Interviewer: An arginine on the target, VapC, a bacterial ribonuclease, sits where a helix gives way to a loop, facing an antibody Fv. Here are the sequences.

Target: MGRPVMKPGYLLDSVILIDHLRGVGPASEWLDKLKEGEAVISVITRAEVLSGGTADEALHARRLCDKFECLPLTGEDATVAAEMRRERHGKLPDALQAAAAKRRGLKLVTRDARGFDEKKEPFVVVPYRLA

Starting Fv: VH: DVQLQESGPSLVKPSQTLSLTCSVTGDSIKKRHWSWIRKFPGNRLEYMGYVDKDGLSLYNPSLKSRISITRDTSKNQYYLDLNSVTTEDTATYYCANGALEYWGQGTLVTVSA VL: DIVLTQSPATLSVTPGNSVSLSCRASQSIENNLHWYQQKSHESPRLLIKAASTLESGIPSRFSGSGSGTDFTLSINSVETEDFGMYFCQQFKSIIHTFGGGTKLEIK

The two are predicted to dock like this:
């Protein structure tokens, strides 16, 4: 067995990694405070971060994503996401992110809370604003 | 507290490599992105690229394989190498952090035969 | 590339008057825009982050507005130290681009 692995507390939304890649200081500072293993991403975050830019930018983004364990999405995640989506306006990717975090007892970390209902989803955390 | 200072030659001949150093004080270069920007005569600014906190670099496609940005964390310095320069590379060169909040003073590099 | 077009190229103003500088993007950049001031023989100085957020230490007479493709930097009651170049910069793409600048000069 390798070194002890910290149990994750955070699921990172794509905007956090995208902000870091763009040089947004607060994003980089927040990511630098994470202990090894403290944060994970989902396949949603990985897909969104890798989907833009040139081949060089995608390679760079891939190396960033590879620093985090990448969680698969399951049928149970989809069922919970469907329930969340019926209860509020929102995009399916946001509902899947919220479901994945909620089902695993993780806090969903995002700068953009527009797709989430903070009253029903207290596990959503906004660590910084561009302001 | 964070200070950046460019250094290097002020005159480079065409076809040579332009090489600049940015010395950083007040912060560790291991923690964030570090950038190079240049300002041409006529006030046009161009973002050239960065080296990230893991030592990987990303470049403006306009500069393609001519550019290299590297670093030396033991000296708290990072570097610009621009190959095969022409007179069109005459500019004031700035180093800056990744968020472009802190800039060096700038150094004018003239490319002239 | 995302092209930023600044207008006017030069703006002459008497100190005490107010001005607005325009930056237009070739495609939506949401609020991913910074404004910089550059005086003669100085490096650029960040004024406004993310279209509208005043950087720490910048006088409150500066303000920014807009989103999408149209952005404005406003200076209420221009002071003599405000003359110089003003640039917008987008960070929607990882490789950033700058506008061509507006020169603010004394009338």
């Amino acid at each position: 067995m390798g070194r002890p692995v910290m149990k994750p507390g955070y699921l990172l939304d794509s905007v956090i990694l995208i902000d870091h890649l763009r040089g947004v200081g607060p994003a980089s500072e927040w990511l630098d405070k994470l202990k090894e293993g403290e944060a994970v991403i989902s396949v949603i975050t990985r897909a969104e971060v890798l989907s833009g830019g040139t081949a060089d930018e995608a390679l760079h983004a891939r190396r960033l994503c590879d620093k985090f364990e990448c969680l698969p999405l399951t049928g149970e995640d989809a069922t919970v996401a469907a329930e969340m989506r019926r209860e509020r306006h929102g995009k399916l990717p946001d509902a899947l992110q919220a479901a994945a975090a909620k089902r695993r007892g993780l806090k969903l970390v995002t700068r953009d809370a527009r797709g989430f209902d903070e009253k029903k989803e207290p596990f959503v955390v906004v660590p910084y604003r561009l302001a | 507290d964070v200070q950046l200072q460019e250094s290097g030659p002020s005159l480079v001949k065409p076809s040579q490599t332009l090489s600049l150093t940015c010395s950083v004080t007040g912060d560790s270069i291991k923690k964030r992105h570090w950038s190079w920007i240049r300002k041409f005569p006529g006030n046009r600014l161009e973002y050239m690229g960065y080296v990230d906190k893991d030592g990987l670099s990303l470049y403006n496609p306009s500069l393609k394989s001519r550019i290299s940005i590297t670093r030396d964390t033991s000296k708290n310095q990072y570097y610009l190498d621009l190959n095969s320069v022409t007179t069109e590379d005459t500019a004031t060169y700035y180093c800056a952090n990744g968020a472009l909040e802190y800039w060096g003073q700038g150094t004018l590099v003239t490319v002239s035969a | 590339d995302i092209v930023l077009t600044q207008s006017p190229a030069t703006l002459s103003v008497t100190p005490g008057n107010s001005v607005s500088l325009s930056c237009r993007a070739s495609q939506s950049i949401e609020n991913n825009l910074h404004w910089y001031q550059q005086k003669s023989h100085e490096s650029p100085r960040l004024l406004i982050k993310a279209a509208s957020t005043l950087e720490s230490g910048i006088p409150s007479r500066f303000s920014g507005s807009g989103s999408g493709t149209d952005f404005t930097l406003s200076i209420n009651s221009v002071e003599t130290e405000d003359f110089g170049m003003y640039f917008c910069q987008q960070f929607k793409s990882i490789i950033h681009t700058f506008g061509g600048g507006t020169k603010l000069e004394i009338k």

How should we read the variants?

Designer: All binding verdicts rest on predicted interface scores, and the structures too are computed, not measured. Numbering is sequential along each chain. HC and LC mark the antibody's heavy and light chains, and unprefixed residues, like that arginine, R22, are the target's. Each variant is compared with the working design, the best so far.

Interviewer: What does HC H33Q do?

Designer: This CDR-H1 histidine hydrogen-bonds to the H20 backbone and packs against H20 and G23. The variant underperforms in silico and is dropped. It yields no reliable pose, perhaps for want of the ring's packing.

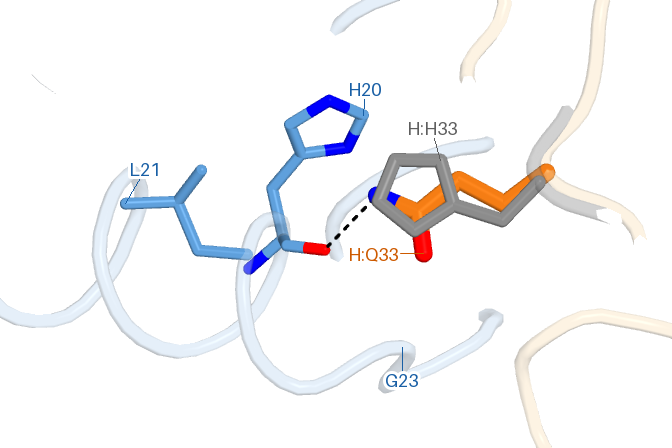
HC H33Q with H20, L21 and G23; close-ups show old side chains gray, new ones orange and target residues blue. These views use one predicted model apiece and draw its polar contacts as dashes; only those that persist from model to model count as bonds in the text.

Interviewer: And HC D52N + LC N32D?

Designer: HC D52, in CDR-H2, hydrogen-bonds to H60 and lies against it, while LC N32, in CDR-L1, grazes R22 and L130. The pair is predicted to be very harmful, so neither stays. The complex cannot be placed confidently, and either mutation could be responsible.

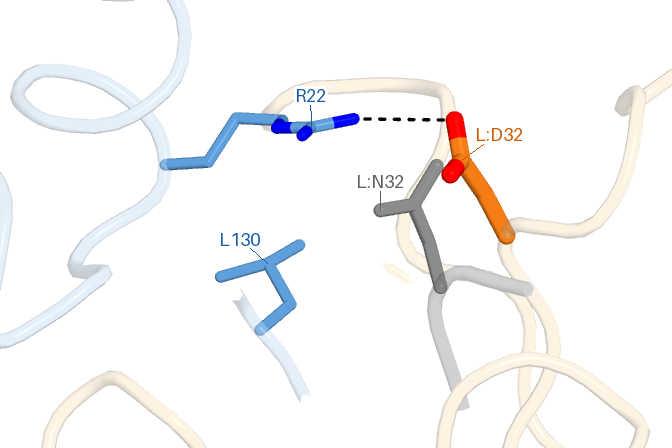
LC N32D with R22 and L130.

Interviewer: What about LC I29V?

Designer: That CDR-L1 isoleucine has no lasting target contact. The mutation is predicted to be harmless, but isn't adopted. Valine doesn't engage the target either, though HC R32 gains packing against E29.

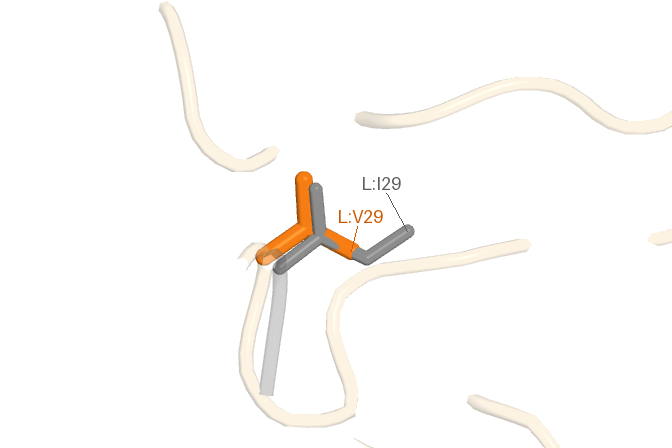
LC I29V, with no target residue close enough to draw.

Interviewer: How does HC K53S + HC A99G + LC T53S + LC I94L fare?

Designer: HC K53 rests on H20, near the like-charged K67, and HC A99, in CDR-H3, bonds backbone to backbone with G23. LC T53, in CDR-L2, contacts A131, and LC I94, in CDR-L3, contacts L21 and E57. The variant outperforms in silico and becomes the working design.

The glycine keeps the G23 bond, and the serines only brush H20 and L130. The leucine adds R22 packing and a backbone hydrogen bond to E57. That, or relief of repulsion with K67, may contribute, but no mutation is isolated.

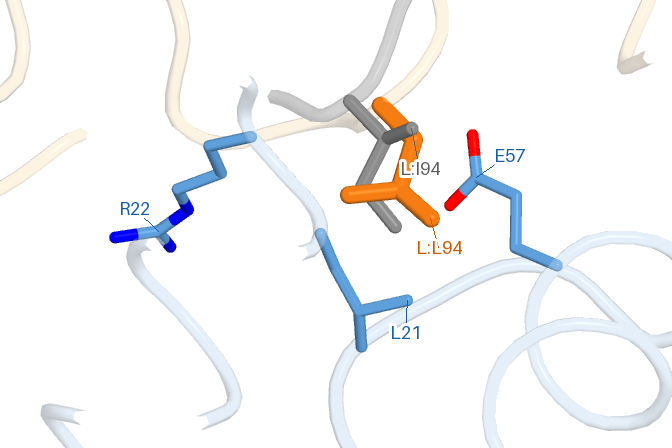
LC I94L with L21, R22 and E57.

Interviewer: Take HC L58I + LC F91S.

Designer: HC L58, in CDR-H2, leans on H60, and LC F91, in CDR-L3, bonds to R22 through its backbone. Together the mutations are expected to hurt badly, and both are discarded. No dependable pose emerges. Losing the aromatic ring is a plausible cause, though the leucine changes too.

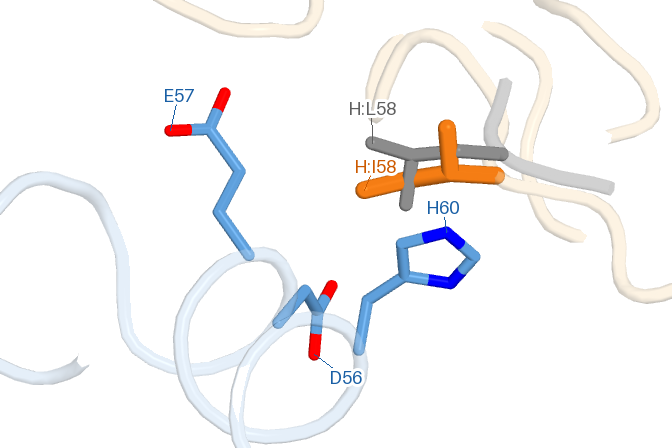
HC L58I with D56, E57 and H60.

Interviewer: What happens with HC H33N?

Designer: The histidine still holds the H20 backbone and touches G23. The mutation is predicted to weaken binding, so histidine stays. Asparagine merely skims H20 and L21, probably too short to bond to the backbone.

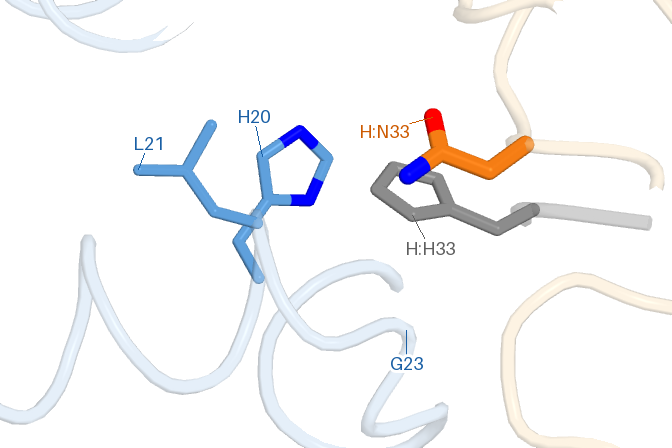
HC H33N with H20, L21 and G23.

Interviewer: And HC H33Q + LC H96K?

Designer: HC H33 has those same contacts, while LC H96, in CDR-L3, now only grazes R22. This variant is superior by the score, and both mutations carry forward. Glutamine hydrogen-bonds to the L21 backbone and lysine to the R22 backbone, while HC R32 switches its salt bridge from E29 to D32. Long, flexible donors may suit these backbone sites. Glutamine alone underperformed on the starting design, so its effect seems to depend on context.

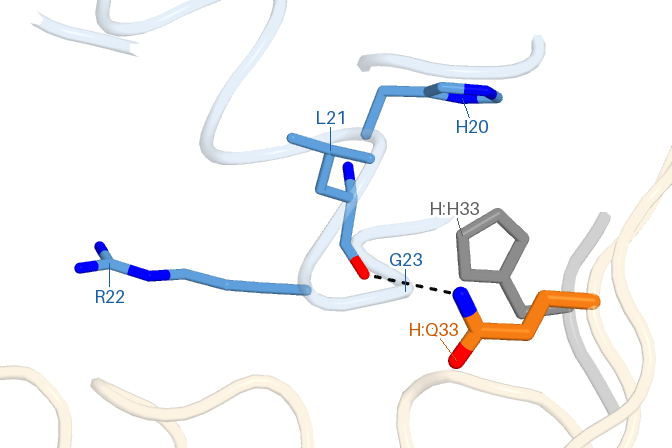
HC H33Q with H20, L21, R22 and G23.

Interviewer: What does LC I29V do in this background?

Designer: The isoleucine still makes no steady contact with VapC. This time the mutation is expected to help, and it joins the working design. Valine makes none either, so the contacts don't explain the gain.

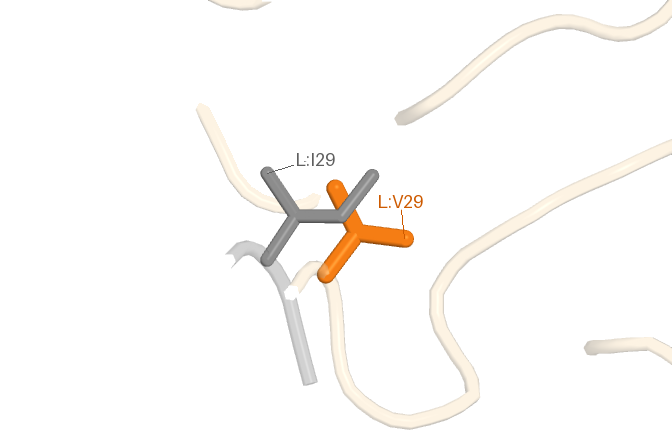
LC I29V, with no target residue within drawing range.

Interviewer: How about HC S57L?

Designer: This CDR-H2 serine bonds to H60 through its backbone. Leucine is inferior by the score and isn't kept. That bond survives, but HC D52 loses its H60 bond and HC K31 its salt bridge with D32, suggesting that the bulk shifts the loops.

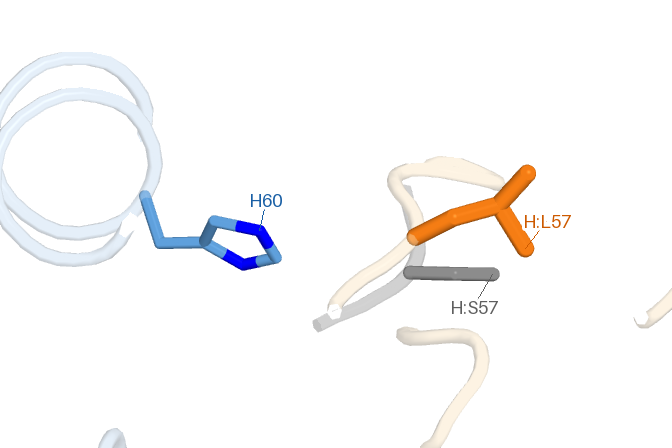
HC S57L with H60.

Interviewer: Then HC Q33T?

Designer: The glutamine hydrogen-bonds to the L21 backbone. The mutation is predicted to weaken binding greatly, so glutamine remains. Threonine makes no lasting contact and, like asparagine, probably lacks the reach.

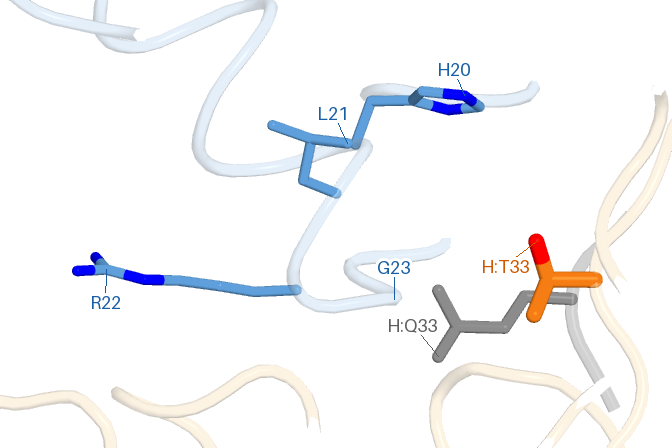
HC Q33T with H20, L21, R22 and G23.

Interviewer: What comes of LC N32K?

Designer: The asparagine lightly touches R22 and L130. Lysine is predicted to be harmful and is set aside. It packs against R22, but brings positive charge near both R22 and R111, so repulsion is the likely cost.

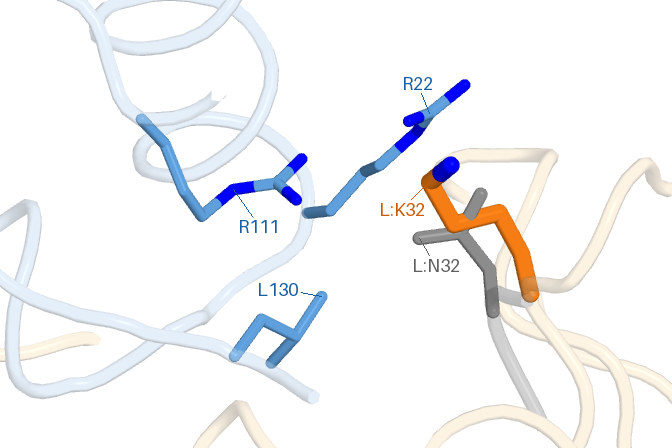
LC N32K with R22, R111 and L130.

Interviewer: And HC G98R?

Designer: This CDR-H3 glycine just brushes R22 and G23. The variant is level by the score, and glycine stays. Arginine bonds to the L21 backbone and covers G23, but HC Q33 moves its bond from L21 to H20, and the HC K31 salt bridge and an HC Y50 bond to H60 disappear. Gains and losses seem to cancel.

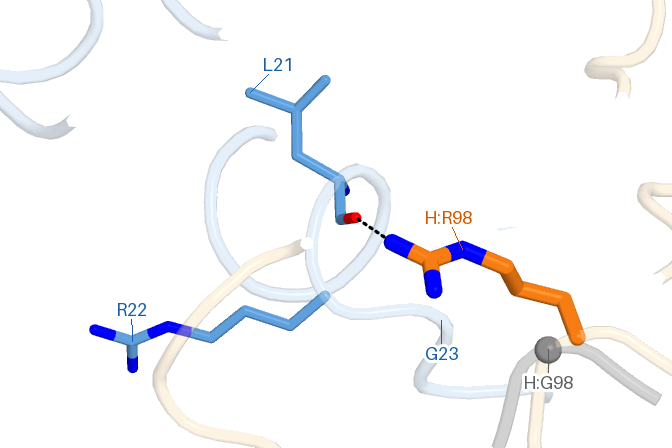
HC G98R with L21, R22 and G23.

Interviewer: What about its neighbor, with HC G99E?

Designer: The glycine pairs its backbone with that of G23. The variant underperforms sharply in silico and is dropped. Glutamate keeps that bond, contacts V24 and bonds to the G25 backbone, yet LC F91 comes off V24, LC A50 off L130 and HC L56 off L59. A large charged group here probably disrupts nonpolar packing.

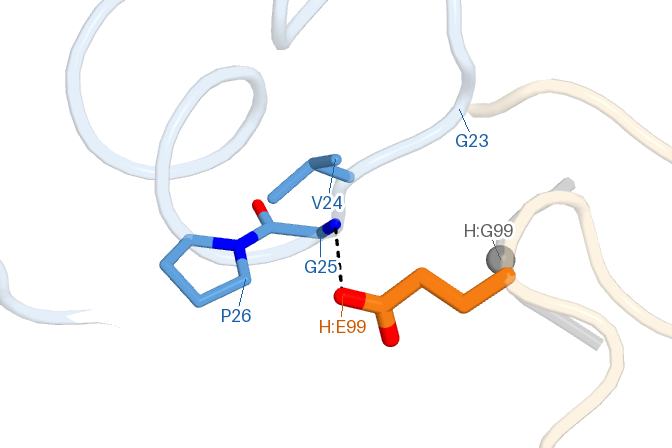
HC G99E with G23, V24, G25 and P26.

Interviewer: How does HC L58I do alone?

Designer: The leucine now spans D56, E57 and H60. The mutation is expected to hurt, so leucine stays. Isoleucine misses D56, and HC Y50 loses its hold on H60. Branching nearer the backbone apparently fits this helical surface less well.

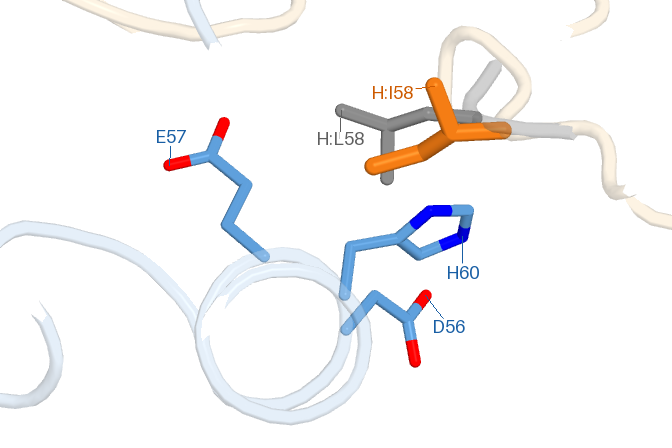
HC L58I with D56, E57 and H60.

Interviewer: And LC N32L?

Designer: The asparagine has only its faint contacts with R22 and L130. Leucine is predicted to strengthen binding and enters the working design. It only brushes R22, R111 and L130, and HC D52 loses its H60 bond, so the contacts explain little. An uncharged, nonpolar group may suit L130 and the arginines' hydrocarbon stems.

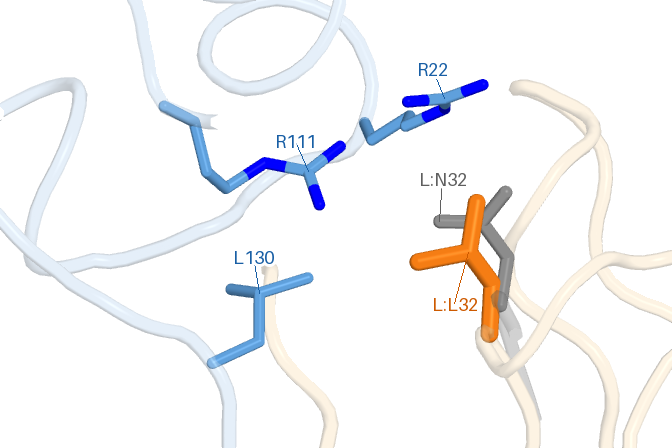
LC N32L with R22, R111 and L130.

Interviewer: What about HC I29V + LC N31G?

Designer: HC I29, in CDR-H1, has no stable target contact, and LC N31, in CDR-L1, skims L130 and A131. The pair is predicted to be neutral and isn't adopted. Neither new residue engages VapC, so both positions look peripheral, although the HC D52 bond returns and LC L32 settles against R22.

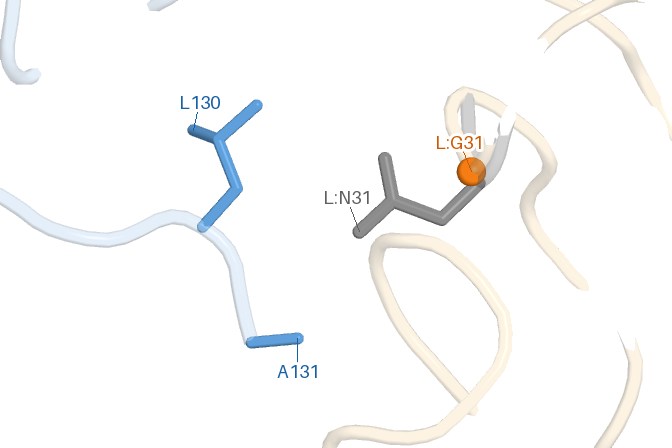
LC N31G with L130 and A131.

Interviewer: Which design comes out best?

Designer: The one carrying HC H33Q + HC K53S + HC A99G + LC I29V + LC N32L + LC T53S + LC I94L + LC H96K. It far outperforms the start in silico, with a confidently modelled interface.

Its sequence: VH: DVQLQESGPSLVKPSQTLSLTCSVTGDSIKKRQWSWIRKFPGNRLEYMGYVDSDGLSLYNPSLKSRISITRDTSKNQYYLDLNSVTTEDTATYYCANGGLEYWGQGTLVTVSA VL: DIVLTQSPATLSVTPGNSVSLSCRASQSVENLLHWYQQKSHESPRLLIKAASSLESGIPSRFSGSGSGTDFTLSINSVETEDFGMYFCQQFKSLIKTFGGGTKLEIK

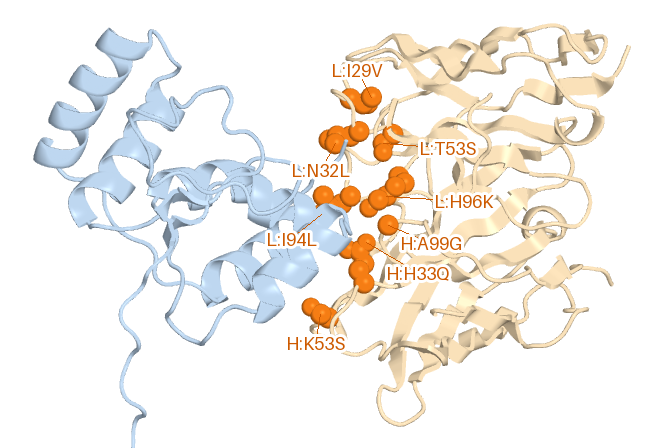
The whole final complex, target pale blue and binder pale orange, with side chains that differ from the start as orange spheres.

Interviewer: So what does this target want?

Designer: The predictions favor hydrogen bonds to the backbone from L21 to G23. HC Q33 and LC K96, adopted together, supply long donors, and a small residue at HC 99 bonds through its own backbone.

Nonpolar packing surrounds them: LC F91 on V24, LC L94 on L21 and E57, and HC L58 across D56, E57 and H60. Leucine is also favored at LC 32. Complementary charges complete the modelled interface, with HC R32 meeting D32, HC D54 meeting K67 and framework HC K64 meeting D56.

The predictions disfavor short side chains at HC 33, leucine's bulk at HC 57, isoleucine at HC 58, glutamate at HC 99, and positive charge at LC 32, beside R22 and R111.